The target was acetylxylan esterase from Streptomyces.

Target sequence: THPPHPHTTRRQHTRAAGAAAAAKPHDAVDAERVAVLGGSQGGGLALAVAGLRDDVAATVADVPFLCHYRRASQITDAGPYAEIARWLSGHRFRIEEAMETLSYFDGVNFAARASAPAWFSVGLMDRVCPSSTVFAAYHRYAGPAEIEVFPYNGHEGGAEYDLPRKLGALRGVFGA

Starting nanobody, numbered sequentially like the target: EVQLVESGGGLVQAGGSLRLSCVASGITLSNNLLAWYRQPPGNERDWVATIVEDITHYADSVKGRFTVSRDNAKNTLYLQMNSLEPEDTATYYCWDDDYDIWGQGTLVTVSS

Folding the sequences together gives this model.
């Protein structure tokens, strides 16, 4: 329910963060404790949210897509990045224009503005999101960041093997 | 033709050091993610270390003893191996992740 005082978190009322909010009701309930997480395109979007919003408490970016478009389009021969490369091959006088436009959606640039602690993962055998582009986002990440390297994995990254690390990270941030 | 060629392997006593080199031809290594893997006799290939630009990562078993580096002017990846143990005995391979190219390997034998 939303009693008047405990409901202040939704713009003025409640701090609807959950059980841990009982020890810090208004701070936790004011939604400053939002985690963003995702894989591949969702990972790139998680970085975007982390860079654009100041209410993110934790970021998890699994094998993130949408990172370092210039490099990705040069070294990828399949999947979504290769579609960009094919377009550029037919529009050579517009390459710099395209890269400028893509920079507004580039996870490397969002990472550079993000302050929340972040947990990245990367598969060294990943042919969809080349590992060097994931490391570019990780390297530029402004807040505290860790990266888990899966040397034998492709775009699946750590899959369920990475779940304990990610859950532990979230428990550390949210006190569970 | 694109090739990665490792060298510097050999026989060394436990506690000793070796420096492995991986020279690339036909490609430029700068900005690429590069790695060292090793294959102990009778076992599967294990990851050792990764370098991209100046960011390095190491397997727990070698952390503090091995150092990966690159010399872009010589188009060469290095692995400095110190405090070697018999468990480090393996064929060591360099790998260019971005181009998915492996070297042929160089054998390191650490005697006790």
């Amino acid at each position: 329910t939303h009693p008047p005082h405990p409901h202040t978190t939704r713009r003025q009322h409640t701090r609807a963060a959950g059980a841990a909010a009982a020890a810090k009701p208004h701070d936790a309930v004011d939604a400053e404790r939002v985690a963003v997480l995702g894989g591949s395109q969702g990972g790139g979007l998680a970085l975007a949210v982390a860079g654009l919003r100041d209410d993110v408490a934790a970021t998890v970016a699994d094998v993130p897509f949408l990172c370092h478009y210039r490099r990705a389009s040069q070294i990828t021969d399949a999947g979504p990045y290769a579609e960009i490369a094919r377009w550029l091959s037919g529009h050579r006088f517009r390459i710099e224009e395209a890269m400028e436009t893509l920079s507004y959606f580039d996870g490397v640039n969002f990472a550079a503005r993000a302050s929340a602690p972040a947990w990245f993962s990367v598969g060294l055998m990943d042919r969809v999101c080349p590992s060097s582009t994931v490391f570019a986002a990780y390297h530029r990440y402004a807040g505290p960041a860790e990266i888990e390297v899966f040397p034998y994995n492709g775009h699946e990254g750590g899959a369920e093997y990475d779940l304990p690390r990610k859950l532990g990270a979230l428990r550390g941030v949210f006190g569970a | 033709e694109v090739q990665l060629v490792e060298s510097g392997g050999g026989l060394v006593q436990a506690g000793g050091s070796l420096r492995l080199s991986c020279v690339a031809s036909g490609i430029t290594l700068s900005n690429n993610l590069l790695a060292w893997y090793r294959q102990p006799p009778g076992n599967e290939r294990d990851w050792v270390a990764t370098i991209v630009e100046d960011i390095t990562h190491y397997a727990d078993s070698v952390k503090g003893r091995f150092t990966v580096s690159r010399d872009n002017a010589k188009n060469t990846l290095y692995l400095q191996m110190n405090s070697l143990e018999p468990e480090d005995t393996a064929t060591y391979y360099c790998w260019d992740d971005d181009y998915d190219i492996w070297g042929q390997g160089t054998l390191v034998t650490v005697s006790s």

All structures and binding outcomes here were predicted from models of the complex, and none was measured.

The first design made two edits to the starting nanobody, Asn32→His in CDR1 and Thr50→His in CDR2. Asn32 had hydrogen-bonded to the target's Arg71, while Thr50 had only grazed the target's Leu124. The model said the pair weakened the interface, and the starting design remained the incumbent. The variant could not be placed reliably on the target, so no new contacts could be read. Either ring may have been too bulky for its site, but the two edits could not be judged separately.

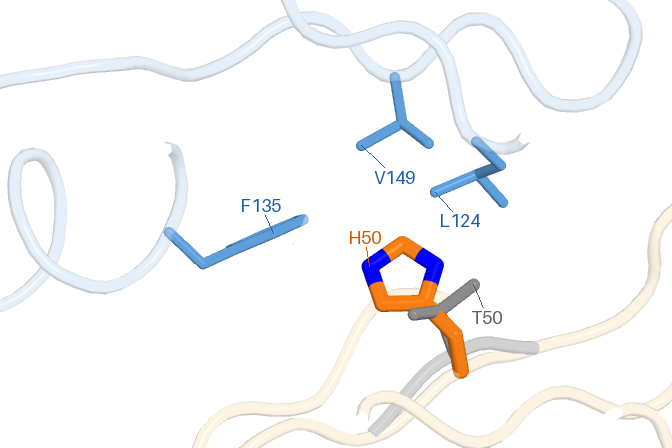
Thr50→His, laid onto the earlier design's pose near the target's Leu124, Phe135 and Val149, with the old side chain gray, the new one orange and target residues blue. These views use one predicted model apiece and draw its polar contacts as dashes; a bond that most other predictions lack is treated as absent in the text.

The next design tried Asp97→Glu in CDR3. Asp97 had formed a salt bridge and a backbone hydrogen bond with the target's Arg127, and a hydrogen bond with its Ser131. The variant was expected to bind more strongly than the incumbent, and it took over. Glu97 lay against the target's Pro130 and Ser131 and hydrogen-bonded to both the side chains and the backbone of Ser131 and Ser132. The binder's Asp100 picked up the salt bridge to Arg127, while its Asp98 lost a bond to Ser132. The gain probably came from the carboxylate finding several donors at the start of a helix while a neighbor kept the arginine paired.

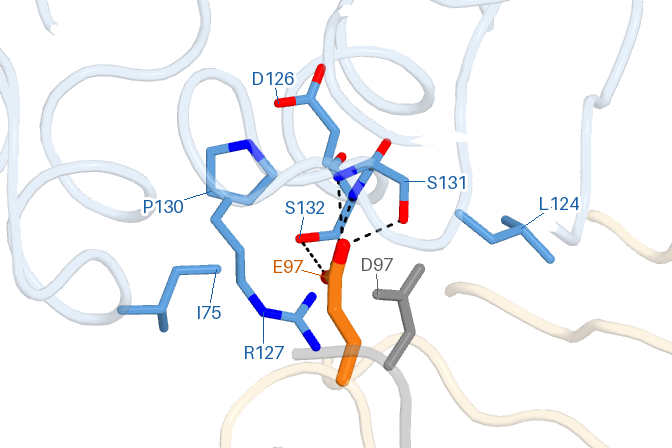
Asp97→Glu among the target's Arg127, Pro130, Ser131 and Ser132.

Asp54→Pro came next, at a CDR2 position that had no steady contact with the target. With this edit, the binder's predicted hold loosened greatly, and the Glu97 design stayed the incumbent. The model found no convincing way to dock the variant, and no lost side-chain contact could account for that. Proline restricts the backbone, so it may have imposed a shape that did not suit the residues then surrounding it.

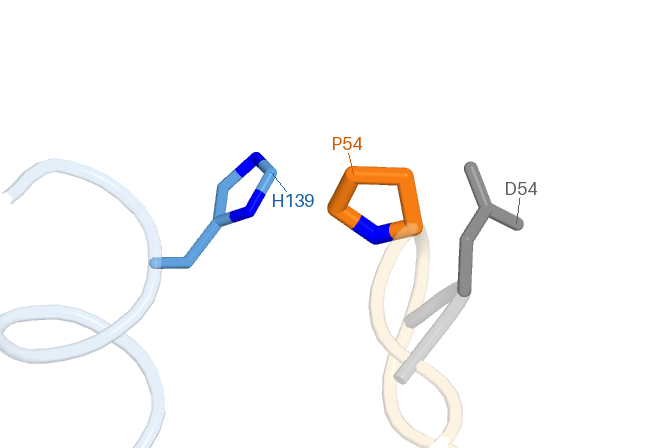
Asp54→Pro near the target's His139.

The following design combined Ile55→Ser in CDR2 with Glu97→Asn in CDR3. Ile55 had rested against the target's Tyr138 and His139, and Glu97 had held the bonds to Ser131 and Ser132. According to the model, the pair greatly strengthened the interface, and both edits were carried forward. Ser55 touched His139 and hydrogen-bonded to it. Asn97 bonded to the backbone of the target's Leu124 and to Ser131, and used its own backbone to bond to Arg127. Elsewhere in the binder, Glu53 gained packing and a hydrogen bond with His139, Asn32 regained its bond to Arg71, and Tyr37 lost its packing on the target's Tyr152.

A small hydroxyl plausibly suited the polar histidine ring, and an amide can donate to a backbone carbonyl, which a charged carboxylate cannot. Neither edit was tested alone, so the credit belonged to the pair.

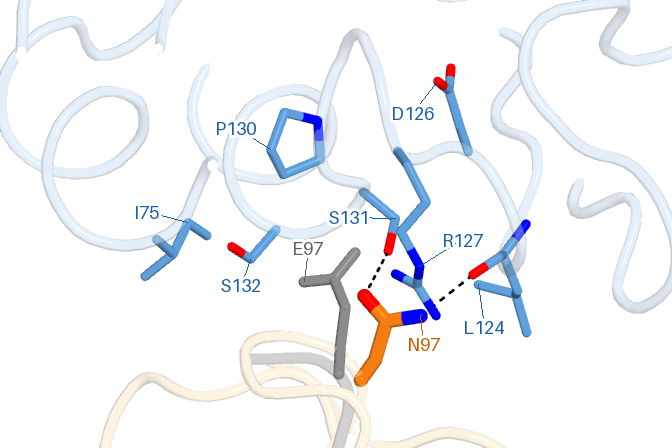
Glu97→Asn among the target's Leu124, Arg127, Ser131 and Ser132.

Val52→Ile then added a methyl group to a CDR2 residue that had sat against the target's Phe135 and His139. This variant was expected to bind about as well as the incumbent, and it was not adopted. Ile52 kept Phe135 but touched the target's Ser132 in place of His139. The binder's Leu33 lost its contact with Ser132, and Glu53 lost its hydrogen bond to His139. The larger side chain seemed to redistribute contacts without adding to the fit.

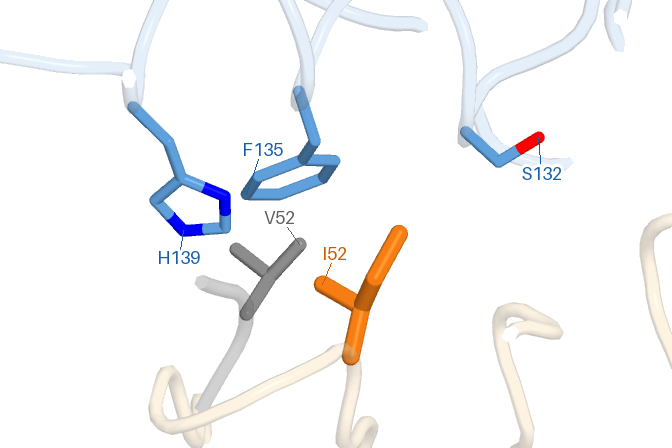
Val52→Ile beside the target's Ser132, Phe135 and His139.

Another design made the edit His57→Leu, at the far end of CDR2. His57 had lain between the target's Phe135, on a helix, and Val149, on a strand. With leucine there, the modeled hold on the target loosened, and histidine was kept. Leu57 touched the same two residues, but the binder's Ser55 no longer packed against His139. A flat ring may have fitted this gap and supported the loop better than a branched side chain, even though the partners were hydrophobic.

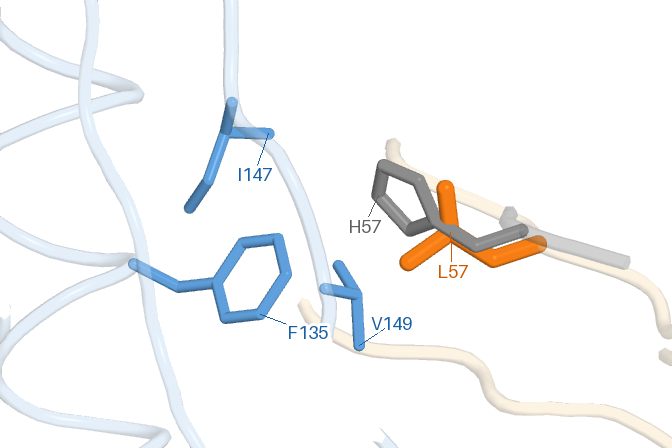
His57→Leu beside the target's Phe135, Ile147 and Val149.

Ser55→Thr altered the CDR2 residue that had both touched and hydrogen-bonded to the target's His139. The model indicated a weaker interface, so serine stayed. Thr55 made the same contacts, which left the loss unexplained. One possibility was that branching close to the backbone, a feature threonine shares with the original isoleucine, suited this turn poorly.

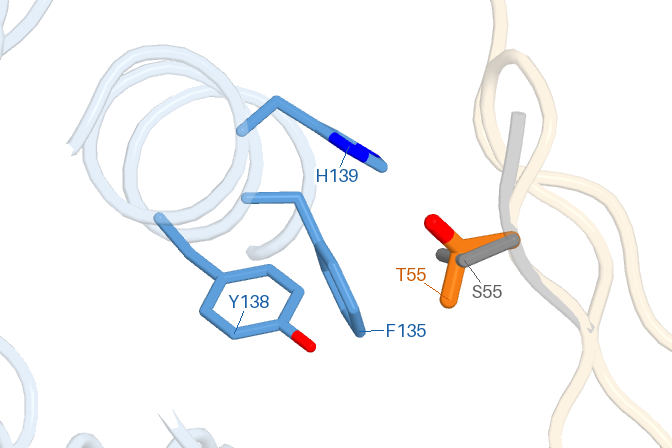
Ser55→Thr near the target's Phe135, Tyr138 and His139.

The next design paired two CDR1 edits, Asn31→Val and Leu33→Asp. Asn31 had bonded through its backbone to the target's Arg71, and Leu33 had nestled among the target's Leu124, Ser131, Ser132 and Phe135. The variant was predicted to bind far more weakly than the incumbent and was set aside. Its position on the target was too uncertain to assign contacts. Burying a charge between a leucine and a phenylalanine was a likely cost, although valine could also have disturbed the loop's backbone.

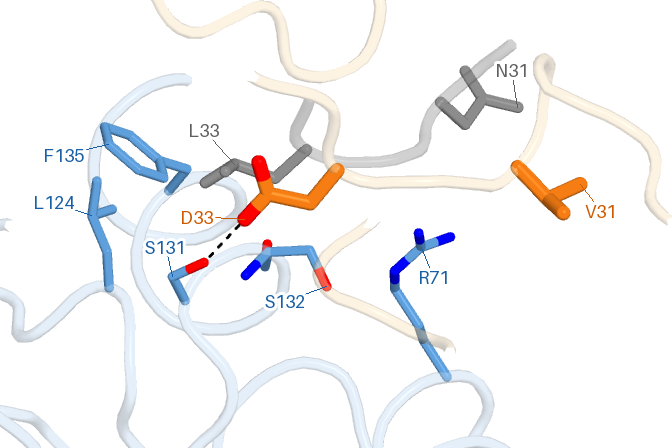
Leu33→Asp and Asn31→Val with the target's Arg71, Leu124, Ser131, Ser132 and Phe135.

Leu33→Tyr in CDR1 was then tried together with His57→Asn in CDR2. Both old residues had leaned on the target's Phe135, with Leu33 also reaching Leu124 and the two serines, and His57 reaching Val149. With these edits, the predicted hold loosened sharply, and the incumbent stood. Again no dependable complex emerged. Tyrosine may have overfilled the space that leucine occupied, and asparagine lacked the ring at position 57, but their shares of the loss could not be separated.

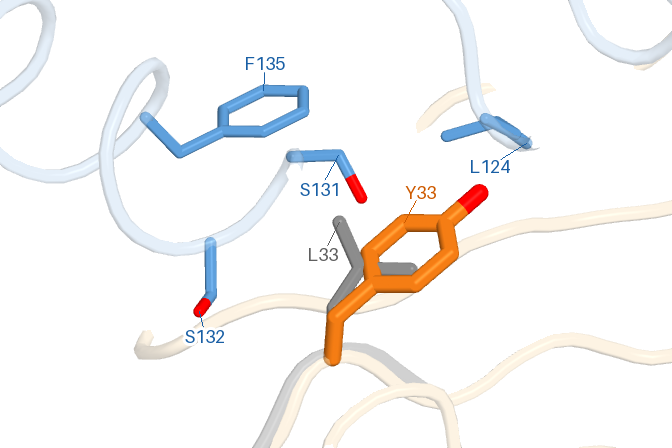
Leu33→Tyr, laid onto the earlier design's pose among the target's Leu124, Ser131, Ser132 and Phe135.

Asn32→Trp changed only the CDR1 residue whose side chain had hydrogen-bonded to the target's Arg71. The model said this greatly weakened the interface, and the edit was dropped. It yielded no trustworthy placement of the binder. Tryptophan has no oxygen to accept a hydrogen bond from arginine, and it needs much more room. Along with the earlier design containing His32, this suggested a preference for a small polar side chain here.

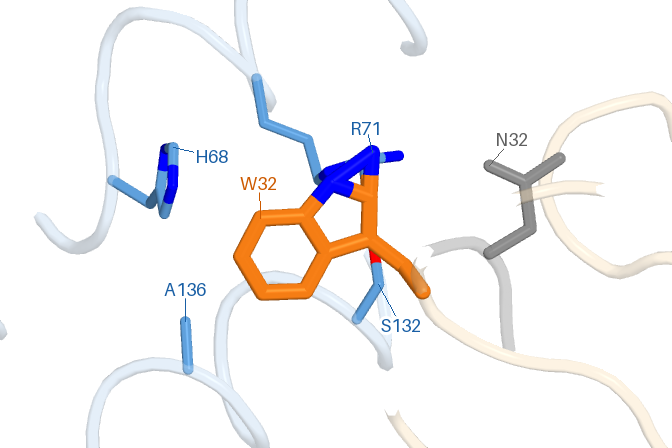
Asn32→Trp near the target's His68, Arg71, Ser132 and Ala136.

Asp54→Pro was then made on the incumbent carrying Ser55 and Asn97, in which this CDR2 aspartate had just brushed the target's His139. The variant was expected to bind more strongly, and it became the new incumbent. Pro54 packed against His139, while the binder's Glu53 gave up its contacts with that residue and Asn97 lost its bond to the target's Ser131. Proline probably supplied a compact nonpolar surface and steadied the turn.

The same edit had fared far worse alongside Ile55 and Glu97. The adjacent serine was the likelier reason for the reversal, though the two backgrounds differed at both positions. An edit's predicted effect could evidently depend on the rest of the binder.

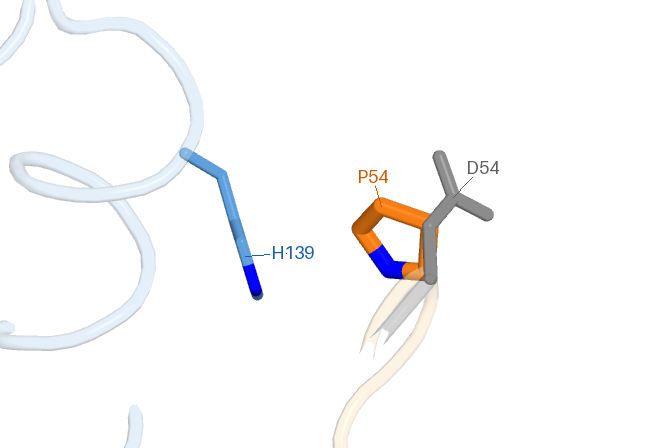
Asp54→Pro beside the target's His139.

Ser30→Arg placed a long, charged side chain at a CDR1 position with no lasting contact with the target. With this edit, the predicted hold was essentially unchanged, and the incumbent kept its place. Arg30 found no steady partner either. It presumably lay in solvent, where its size and charge mattered little.

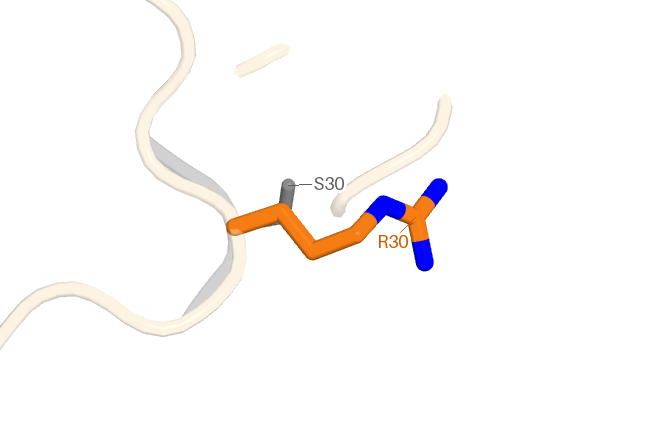
Ser30→Arg, with no target residue close enough to be drawn.

Asn97→Leu returned to CDR3, where asparagine had bonded to the backbone of the target's Leu124 and, through its own backbone, to Arg127. The model predicted a much weaker interface, and Asn97 was retained. The variant had no well-defined binding arrangement. Leucine is similar in size to asparagine but has no polar side-chain atoms, so it probably left the target's backbone and serines without a partner.

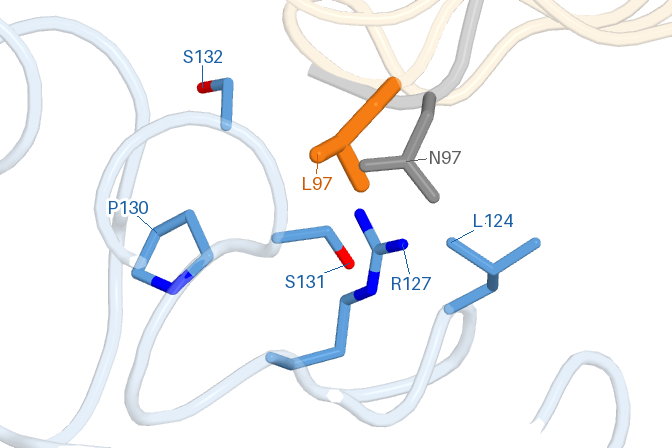
Asn97→Leu, laid onto the earlier design's pose near the target's Leu124, Arg127, Ser131 and Ser132.

Asn97→Gln kept the amide that had bonded to the target's Leu124 and lengthened the side chain by one carbon. This variant was expected to bind far more weakly than the incumbent and was not kept. Yet Gln97 preserved the bonds to Leu124 and Arg127 and added one to the backbone of the target's Asp126, so the contacts did not explain the result. Length alone was unlikely to be the cause, since glutamate had improved on aspartate. The longer amide may have reached this particular loop only with strain.

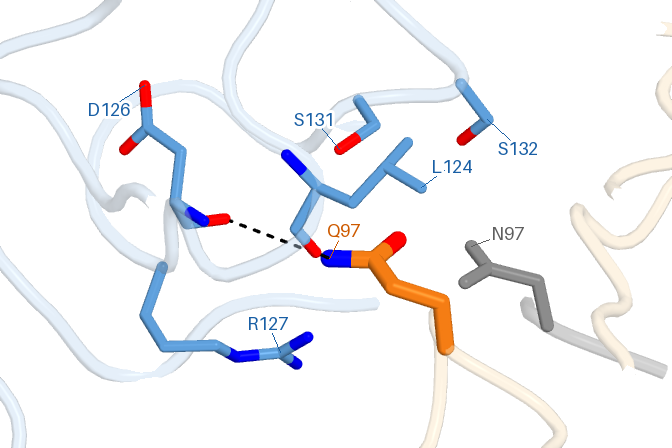
Asn97→Gln near the target's Leu124, Asp126 and Arg127.

A further design joined Asn31→Arg in CDR1 with Pro54→Ile in CDR2. Asn31 had bonded through its backbone to the target's Arg71, and Pro54 had rested on its His139. With the two edits, the modeled hold loosened, and neither was carried forward. Arg31 kept the backbone bond, but Ile54 hardly reached His139. The binder's Glu53 recovered its contacts with His139, and Asn97 its bond to Ser131. Losing the proline's fit or bringing a positive charge near Arg71 could each have contributed.

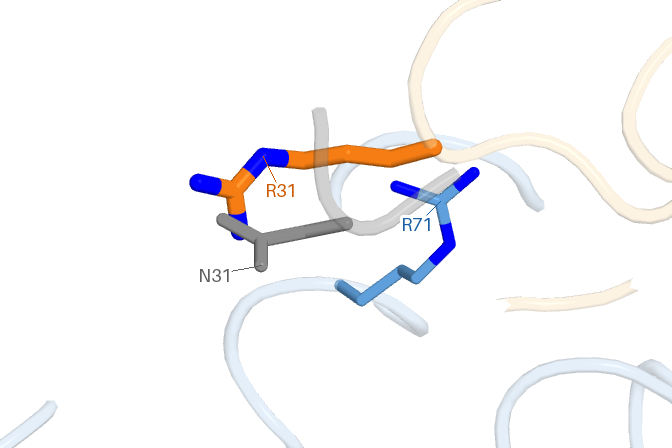
Asn31→Arg beside the target's Arg71.

The best design overall carried Asp54→Pro, Ile55→Ser and Asp97→Asn. It was predicted to bind far better than the starting nanobody, with a confidently modeled interface.

Final sequence: EVQLVESGGGLVQAGGSLRLSCVASGITLSNNLLAWYRQPPGNERDWVATIVEPSTHYADSVKGRFTVSRDNAKNTLYLQMNSLEPEDTATYYCWDNDYDIWGQGTLVTVSS

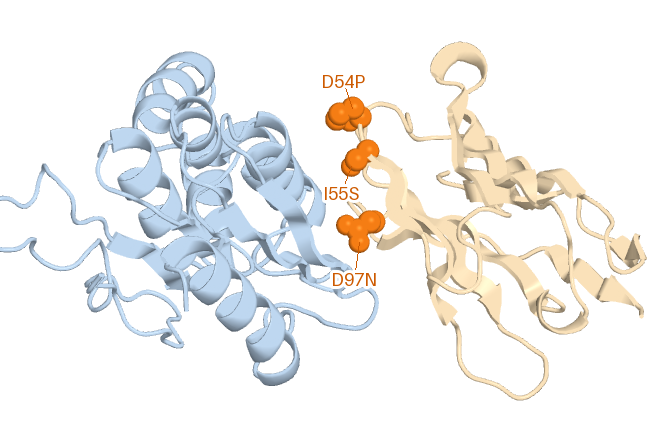
The final complex, with the target pale blue, the binder pale orange and the side chains that differ from the start as orange spheres.

The predictions favored a binder that covered the target's Leu124 and Phe135 with well-fitted side chains: leucine at binder position 33, valine or isoleucine at 52, and a histidine ring at 57. Against the target's His139, they favored proline at 54 accompanied by a small serine at 55. Position 97 did best with a short amide bonding to the target's loop backbone, and position 32 with asparagine facing Arg71.

Several binder residues supported the modeled interface but were never edited. Asp98 paired with the target's Arg71, Tyr99 touched Ile75, and Tyr37, Trp47 and Trp95 together covered Leu124, Met125, Pro151 and Tyr152.

The predictions argued against a bulky ring at 32, threonine at 55, leucine at 57, and leucine or glutamine at 97. Charge or extra bulk at 33 also looked unfavorable, though each was seen only alongside a second edit. Retaining or adding contacts did not by itself improve predicted binding.